# Recognition of an ENTH domain-containing protein by a helical minibinder

The surface this minibinder covers, on an ENTH domain-containing protein from Rhabditida, has two characters. One part is a largely helical patch of aromatic and aliphatic side chains. Beside it lies a polar rim of arginines, an aspartate and exposed loop backbone.

Target sequence: MDREAFVKGQLEAVHKALTKYEVPLKPKHARRLIVGTHTERSSAVFWNAVNRIQLEKNPVMTWKFCHLLHKLIRDGHRRVPEESHRFISRIKQLGQFWKHLNTSGYGICNETYSKLLVDRLEFHRKVISFLIRDQTINLWLF

Starting sequence of the 83-residue binder: SRSFAEVLVKVLKKFAKGPRDNLLMILMYVSKLYAEKNGLEFDEEKFEKAFDEYSKKYDLSKASDEEFSEFAKFLEDFVKKLN

Backbone model:
Amino acid sequence: MDREAFVKGQLEAVHKALTKYEVPLKPKHARRLIVGTHTERSSAVFWNAVNRIQLEKNPVMTWKFCHLLHKLIRDGHRRVPEESHRFISRIKQLGQFWKHLNTSGYGICNETYSKLLVDRLEFHRKVISFLIRDQTINLWLF
Amino acid sequence: SRSFAEVLVKVLKKFAKGPRDNLLMILMYVSKLYAEKNGLEFDEEKFEKAFDEYSKKYDLSKASDEEFSEFAKFLEDFVKKLN
């Protein structure tokens, strides 16, 4: 599959996954994105697509983003958590956006879920630091 | 060359007293790396189920060094046998 077709398919999956409708995140779109991280050994296409979406427009879109990122952290390529670290401030901002807007509970849900994701990413960074400092594990990694 | 099981033992000893999800995340990260470097396929859902079923047998927060080694060997064998 050529690069342009791959990127187009990933963009399509992101837009179909991150909708405003109060329905669950669709498994087939999430799976396509998970597989995509393994194909490119990176989450770069995912983040490039997401960063072009104004998730603040709708709290359901933000909640679905949190759920999707959570799945990518768990089931995606091993580089996904480390590549997501630079977006921690964005994740925090999304989680806190509706805190003061009284959105029928979505504010609490988004704040809770975004905080969980940030905690997971920060923990992952601490783990990587531990692994790198252990010279035997570091040699094994590189 | 250091064995994969030895890496798993270090992870278990360091993180078994913490939250289950943190321990699983690290074990999965290390296992994915091992699988990638050795051309093995990795199944996150099956790995998690294997982790959960084995961990029901023991209180990991009180596990002995021998129990950690047994768990690490189990997980190593599991990762290798997925293929």

All structures and binding effects described here come from computation, and none has been measured at the bench. Each mutant is made from and compared with the template, the best design up to that point.

## 1. K14→G

K14, in the binder's first helix, rests against target F130. Replacing it with glycine is predicted to weaken binding. The mutant cannot be placed reliably on the target, but glycine probably both uncovers the ring and loosens the helix.

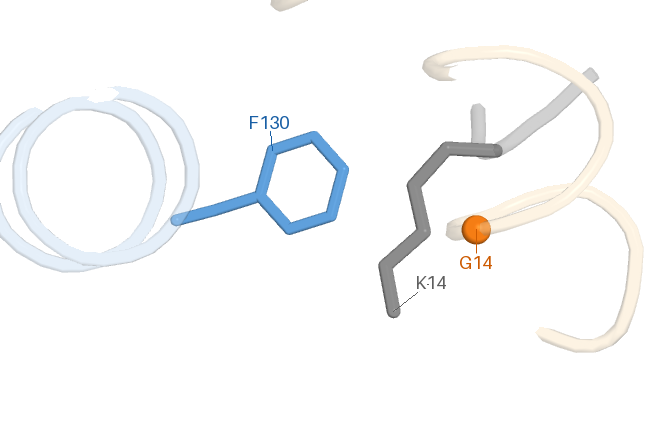
K14→G beside target F130, with the old side chain in gray, the new in orange and target residues in blue. Each close-up shows one of several predicted models, with close polar atoms joined by dashes; the text goes by what most predictions agree on, which may be fewer bonds.

## 2. K10→N

Binder K10, one turn earlier, only grazes target T136. Asparagine here is expected to reduce affinity. No dependable pose emerges, and so faint a contact explains little; asparagine's low helix propensity may contribute.

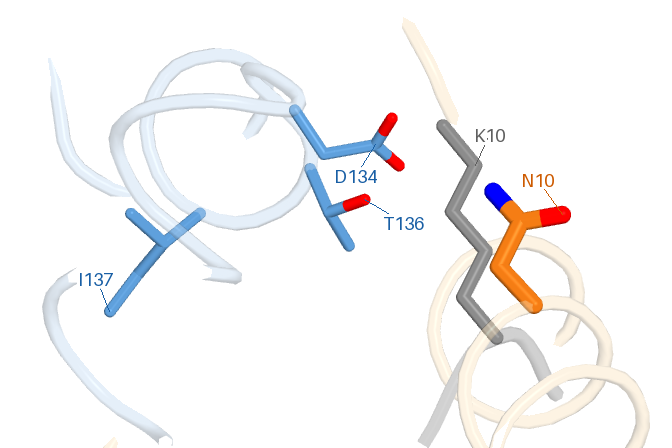
K10→N with target D134, T136 and I137.

## 3. E67→Q

E67 lies in the binder's fourth helix and makes no lasting contact with the target. Glutamine leaves predicted affinity about the same, and the template is retained. The mutant's pose is uncertain, but a charge away from the interface plausibly matters little.

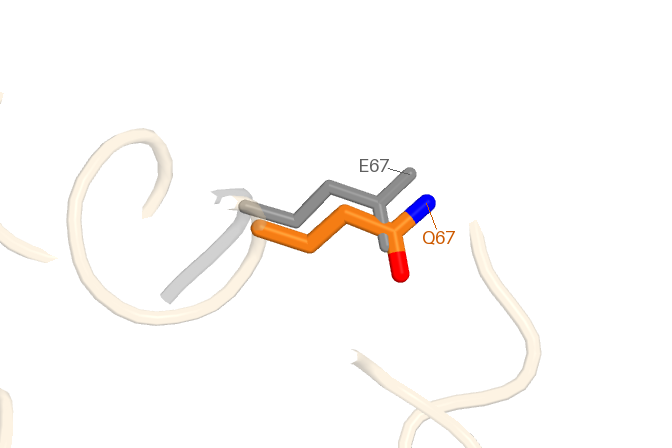
E67→Q, with no target residue near enough to be drawn.

## 4. N22→L

In the binder's second helix, N22 lies against target F123. The edit to leucine is predicted to weaken binding. Its new contacts cannot be assigned with confidence. The site may prefer a compact polar amide despite its aromatic neighbor.

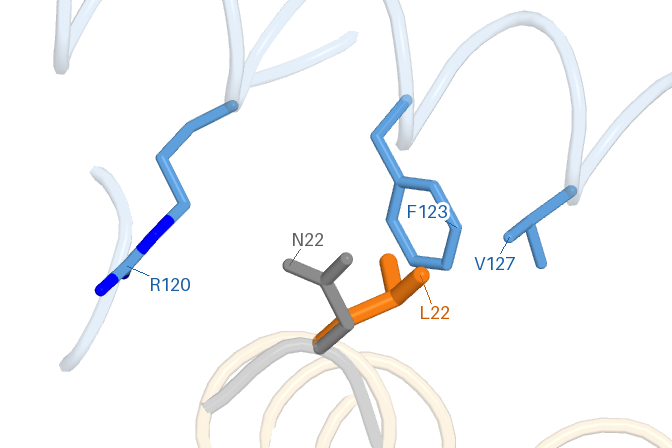
N22→L laid onto the template's pose, with target R120, F123 and V127.

## 5. Y29→K

Y29, midway along the binder's second helix, touches target R78, H124, I128 and L131. With lysine, affinity is expected to fall. The bound arrangement is unresolved, but a flexible cation near an arginine is likely a poor substitute for tyrosine's ring and hydroxyl.

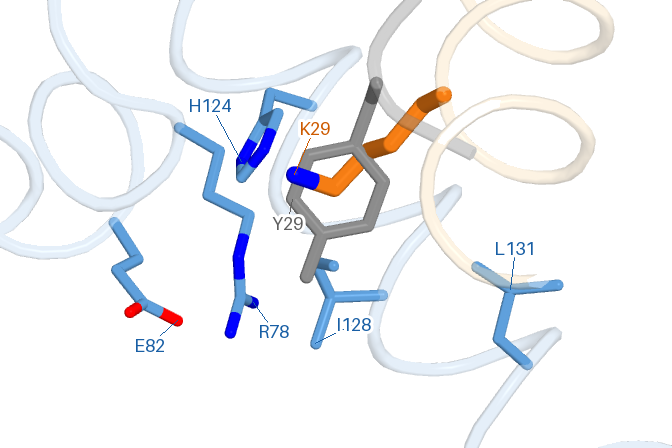
Y29→K among target R78, E82, H124, I128 and L131.

## 6. K32→R

Binder K32, also in the second helix, hydrogen-bonds to the backbone of target R74 and G76 and leans on target R78. Arginine is predicted to weaken binding, and yields no trustworthy pose. Since the charge is preserved, shape is the likely issue: the backbone site may fit a compact ammonium better than a broad guanidinium.

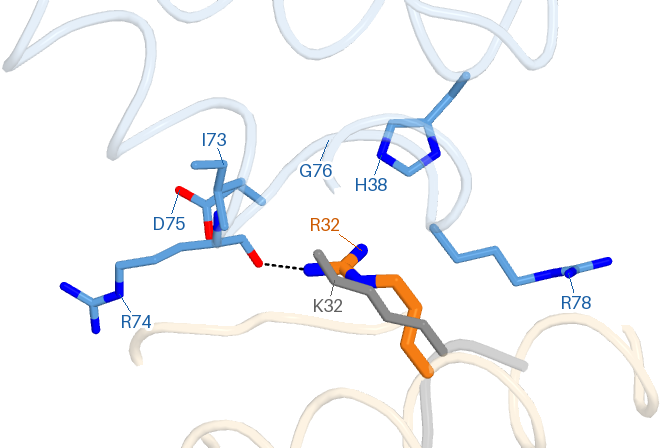
K32→R with target H38, I73, R74, D75, G76 and R78.

## 7. Y29→F

This edit removes only the hydroxyl from binder Y29, which sits among target R78, H124, I128 and L131. It is expected to reduce affinity. The ring alone thus appears insufficient, although without a reliable pose the hydroxyl's role remains unexplained.

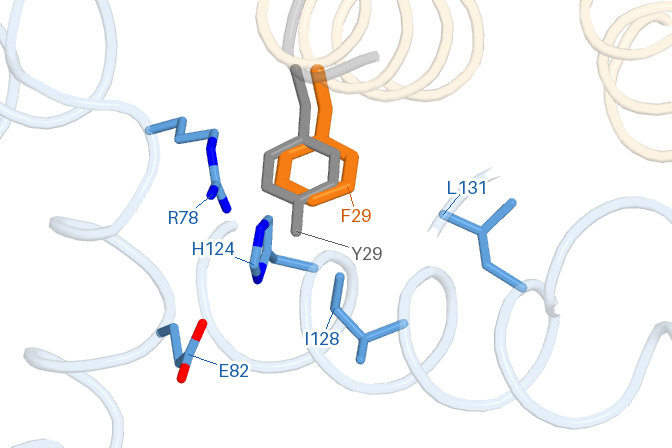
Y29→F among target R78, E82, H124, I128 and L131.

## 8. R2→I

R2, in the binder's N-terminal loop, just brushes target T136. Isoleucine is expected to enhance affinity, and this mutant becomes the template.

I2 settles against target T136. Elsewhere, binder V30 gains contact with target L131, while binder D21 loses its salt bridge to target R120. A branched hydrocarbon probably suits this edge of the hydrophobic patch better than a long, charged side chain.

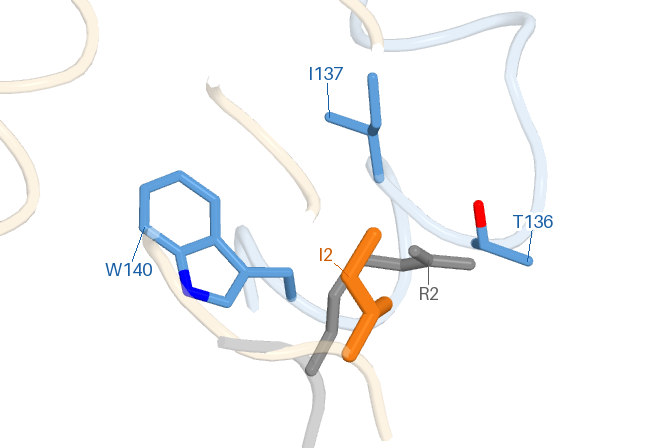
R2→I near target T136, I137 and W140.

## 9. N22→K

Binder N22, in contact with target F123, now becomes lysine. The edit is predicted to weaken binding greatly, and no clear bound pose results. Like leucine, lysine gives up the small amide; it may also be repelled by nearby target R120.

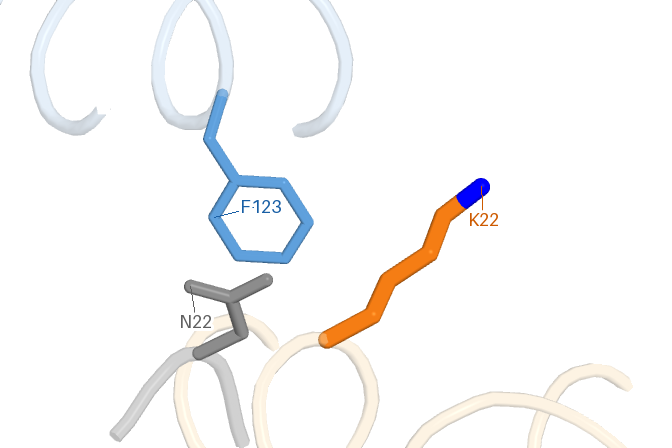
N22→K beside target F123.

## 10. E44→S

E44, in the binder's third helix, touches target D75, bringing two negative charges close together. Serine is predicted to strengthen binding greatly, and joins I2 in the template.

S44 keeps the contact with target D75 and adds a hydrogen bond to the backbone of target R74. The gain likely combines relief of repulsion with a hydroxyl well placed to meet the main chain.

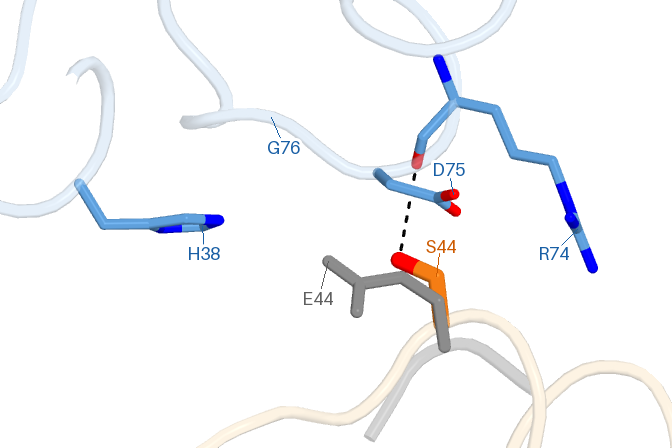
E44→S with target H38, R74, D75 and G76.

## 11. F4→V

F4, early in the binder's first helix, lies against target W140. Valine is expected to reduce affinity. It still reaches the tryptophan, but presumably covers less of the broad indole than a phenyl ring does.

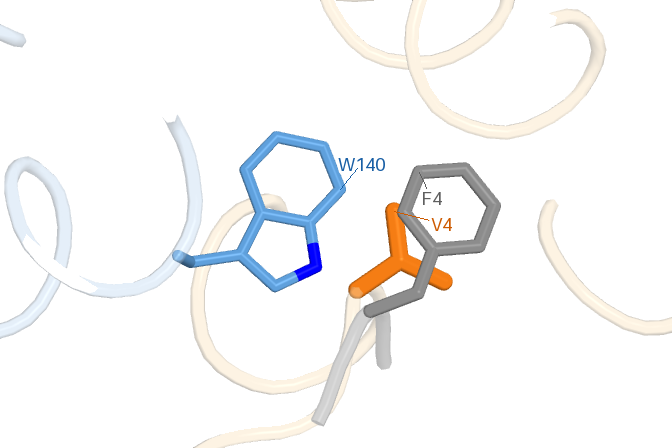
F4→V beside target W140.

## 12. L33→D

From the binder's second helix, L33 spans target R78 and W140. Aspartate here is predicted to weaken binding severely.

D33 forms a salt bridge with target R78 and touches target L141, but no longer meets W140. The new ion pair apparently cannot repay the lost nonpolar contact and the cost of stripping water from a carboxylate.

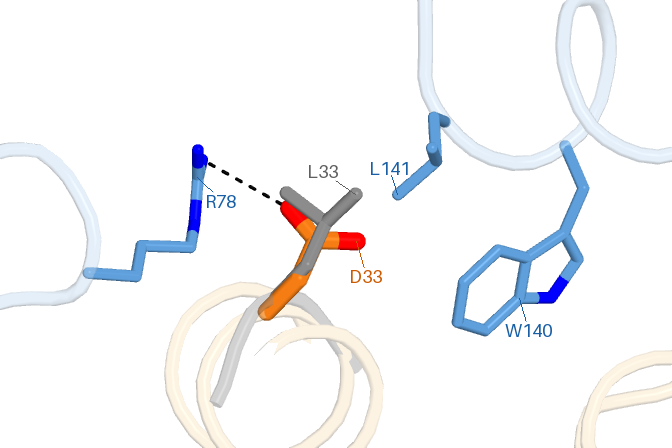
L33→D with target R78, W140 and L141.

## 13. E48→D

E48, in the binder's third helix, forms a salt bridge with target R74. Shortening it to aspartate is expected to reduce affinity.

The bridge survives, while contacts with target R120 rearrange: binder D21 trades a backbone hydrogen bond for a salt bridge, and binder N22 loses its hydrogen bond. Perhaps the shorter acid reaches its partner only by shifting the binder, but the contacts do not settle the cause.

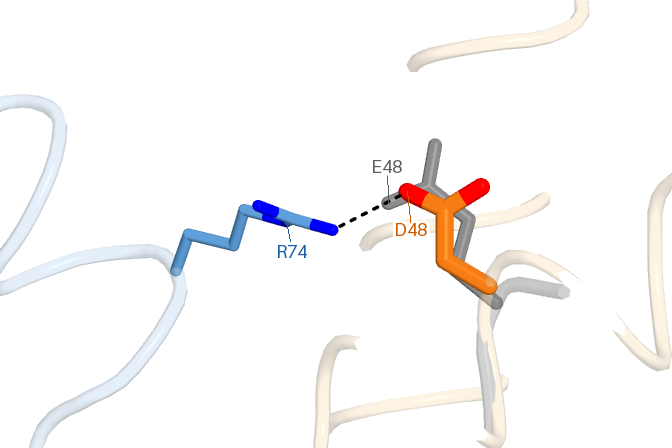
E48→D beside target R74.

## 14. I26→A

In the template, I26 of the binder's second helix presses on target V127 and F130. Alanine is expected to enhance affinity greatly, and is carried forward with I2 and S44.

A26 touches only target V127, which binder F15 now also reaches. Binder K10 loses a hydrogen bond to target T136, and binder E36 a salt bridge to target R41. Isoleucine may have crowded the interface, so that a methyl group lets its neighbors seat better.

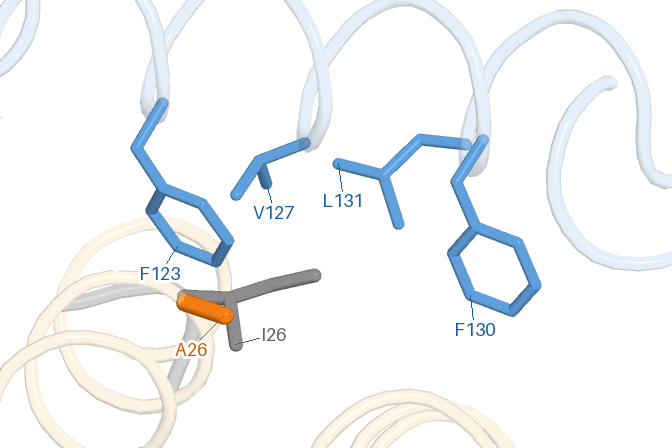
I26→A among target F123, V127, F130 and L131.

## 15. V11→M

V11, in the binder's first helix, makes only glancing contact with target F130 and L131. Predicted binding is essentially unchanged with methionine, so the template keeps valine.

M11 lies more fully against both residues, and binder K10 regains its hydrogen bond to target T136, but binder V30 parts from target W140. These gains and losses may simply cancel.

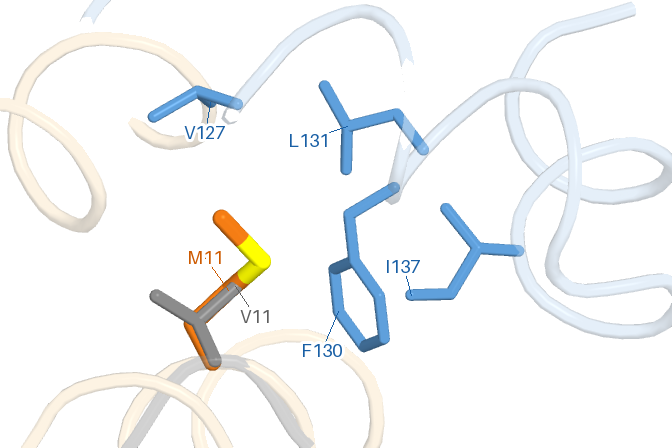
V11→M with target V127, F130, L131 and I137.

## 16. F15→V

F15 of the binder's first helix covers target F123, V127 and F130. Valine is predicted to weaken binding. V15 retains only the F123 contact, and binder M25 loses its own contact with that target ring. A large side chain seems necessary to span this stretch of the patch.

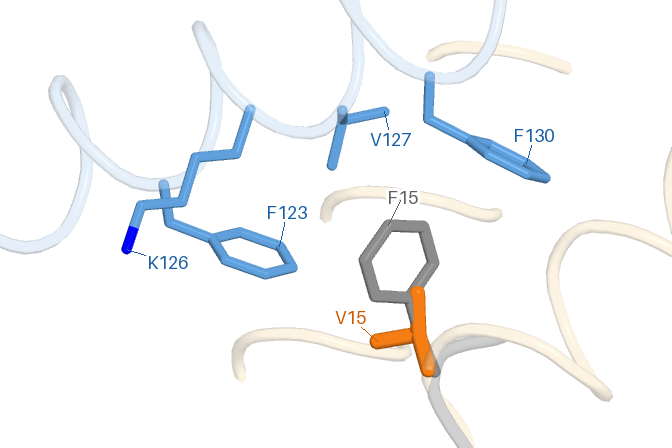
F15→V with target F123, K126, V127 and F130.

## What the target asks of a binder

The best design is R2→I + I26→A + E44→S. It has a confidently modelled interface and is predicted to bind far more strongly than the starting design.

Final sequence: SISFAEVLVKVLKKFAKGPRDNLLMALMYVSKLYAEKNGLEFDSEKFEKAFDEYSKKYDLSKASDEEFSEFAKFLEDFVKKLN

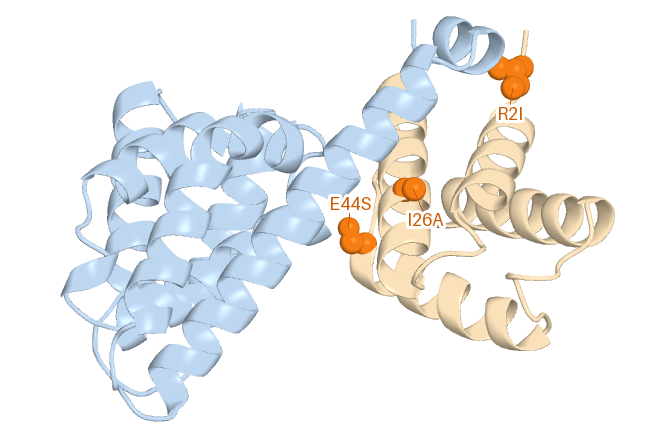
The final complex, with the target in pale blue, the binder in pale orange and the side chains changed by R2→I + I26→A + E44→S as orange spheres.

On the hydrophobic patch, the predictions favor side chains sized to their sites. Binder F4 and L33 meet target W140, supported by binder I2, V7, V30 and Y34. Binder F15 spans target F123, V127 and F130, whereas position 26 does better with alanine than isoleucine. Tyrosine, hydroxyl included, is preferred at binder position 29, where the patch meets target R78.

Among the polar contacts, the predictions favor exact reach. Binder K32 and S44 hydrogen-bond to the target backbone around R74, binder E48 and E36 pair with target R74 and R78 respectively, and binder N22 hydrogen-bonds to target R120.

They disfavor an acid at binder position 33 or 44, leucine or lysine at 22, and the smaller replacements tried for F4, K10, K14 and F15. Even the conservative edits Y29→F, K32→R and E48→D are expected to reduce affinity.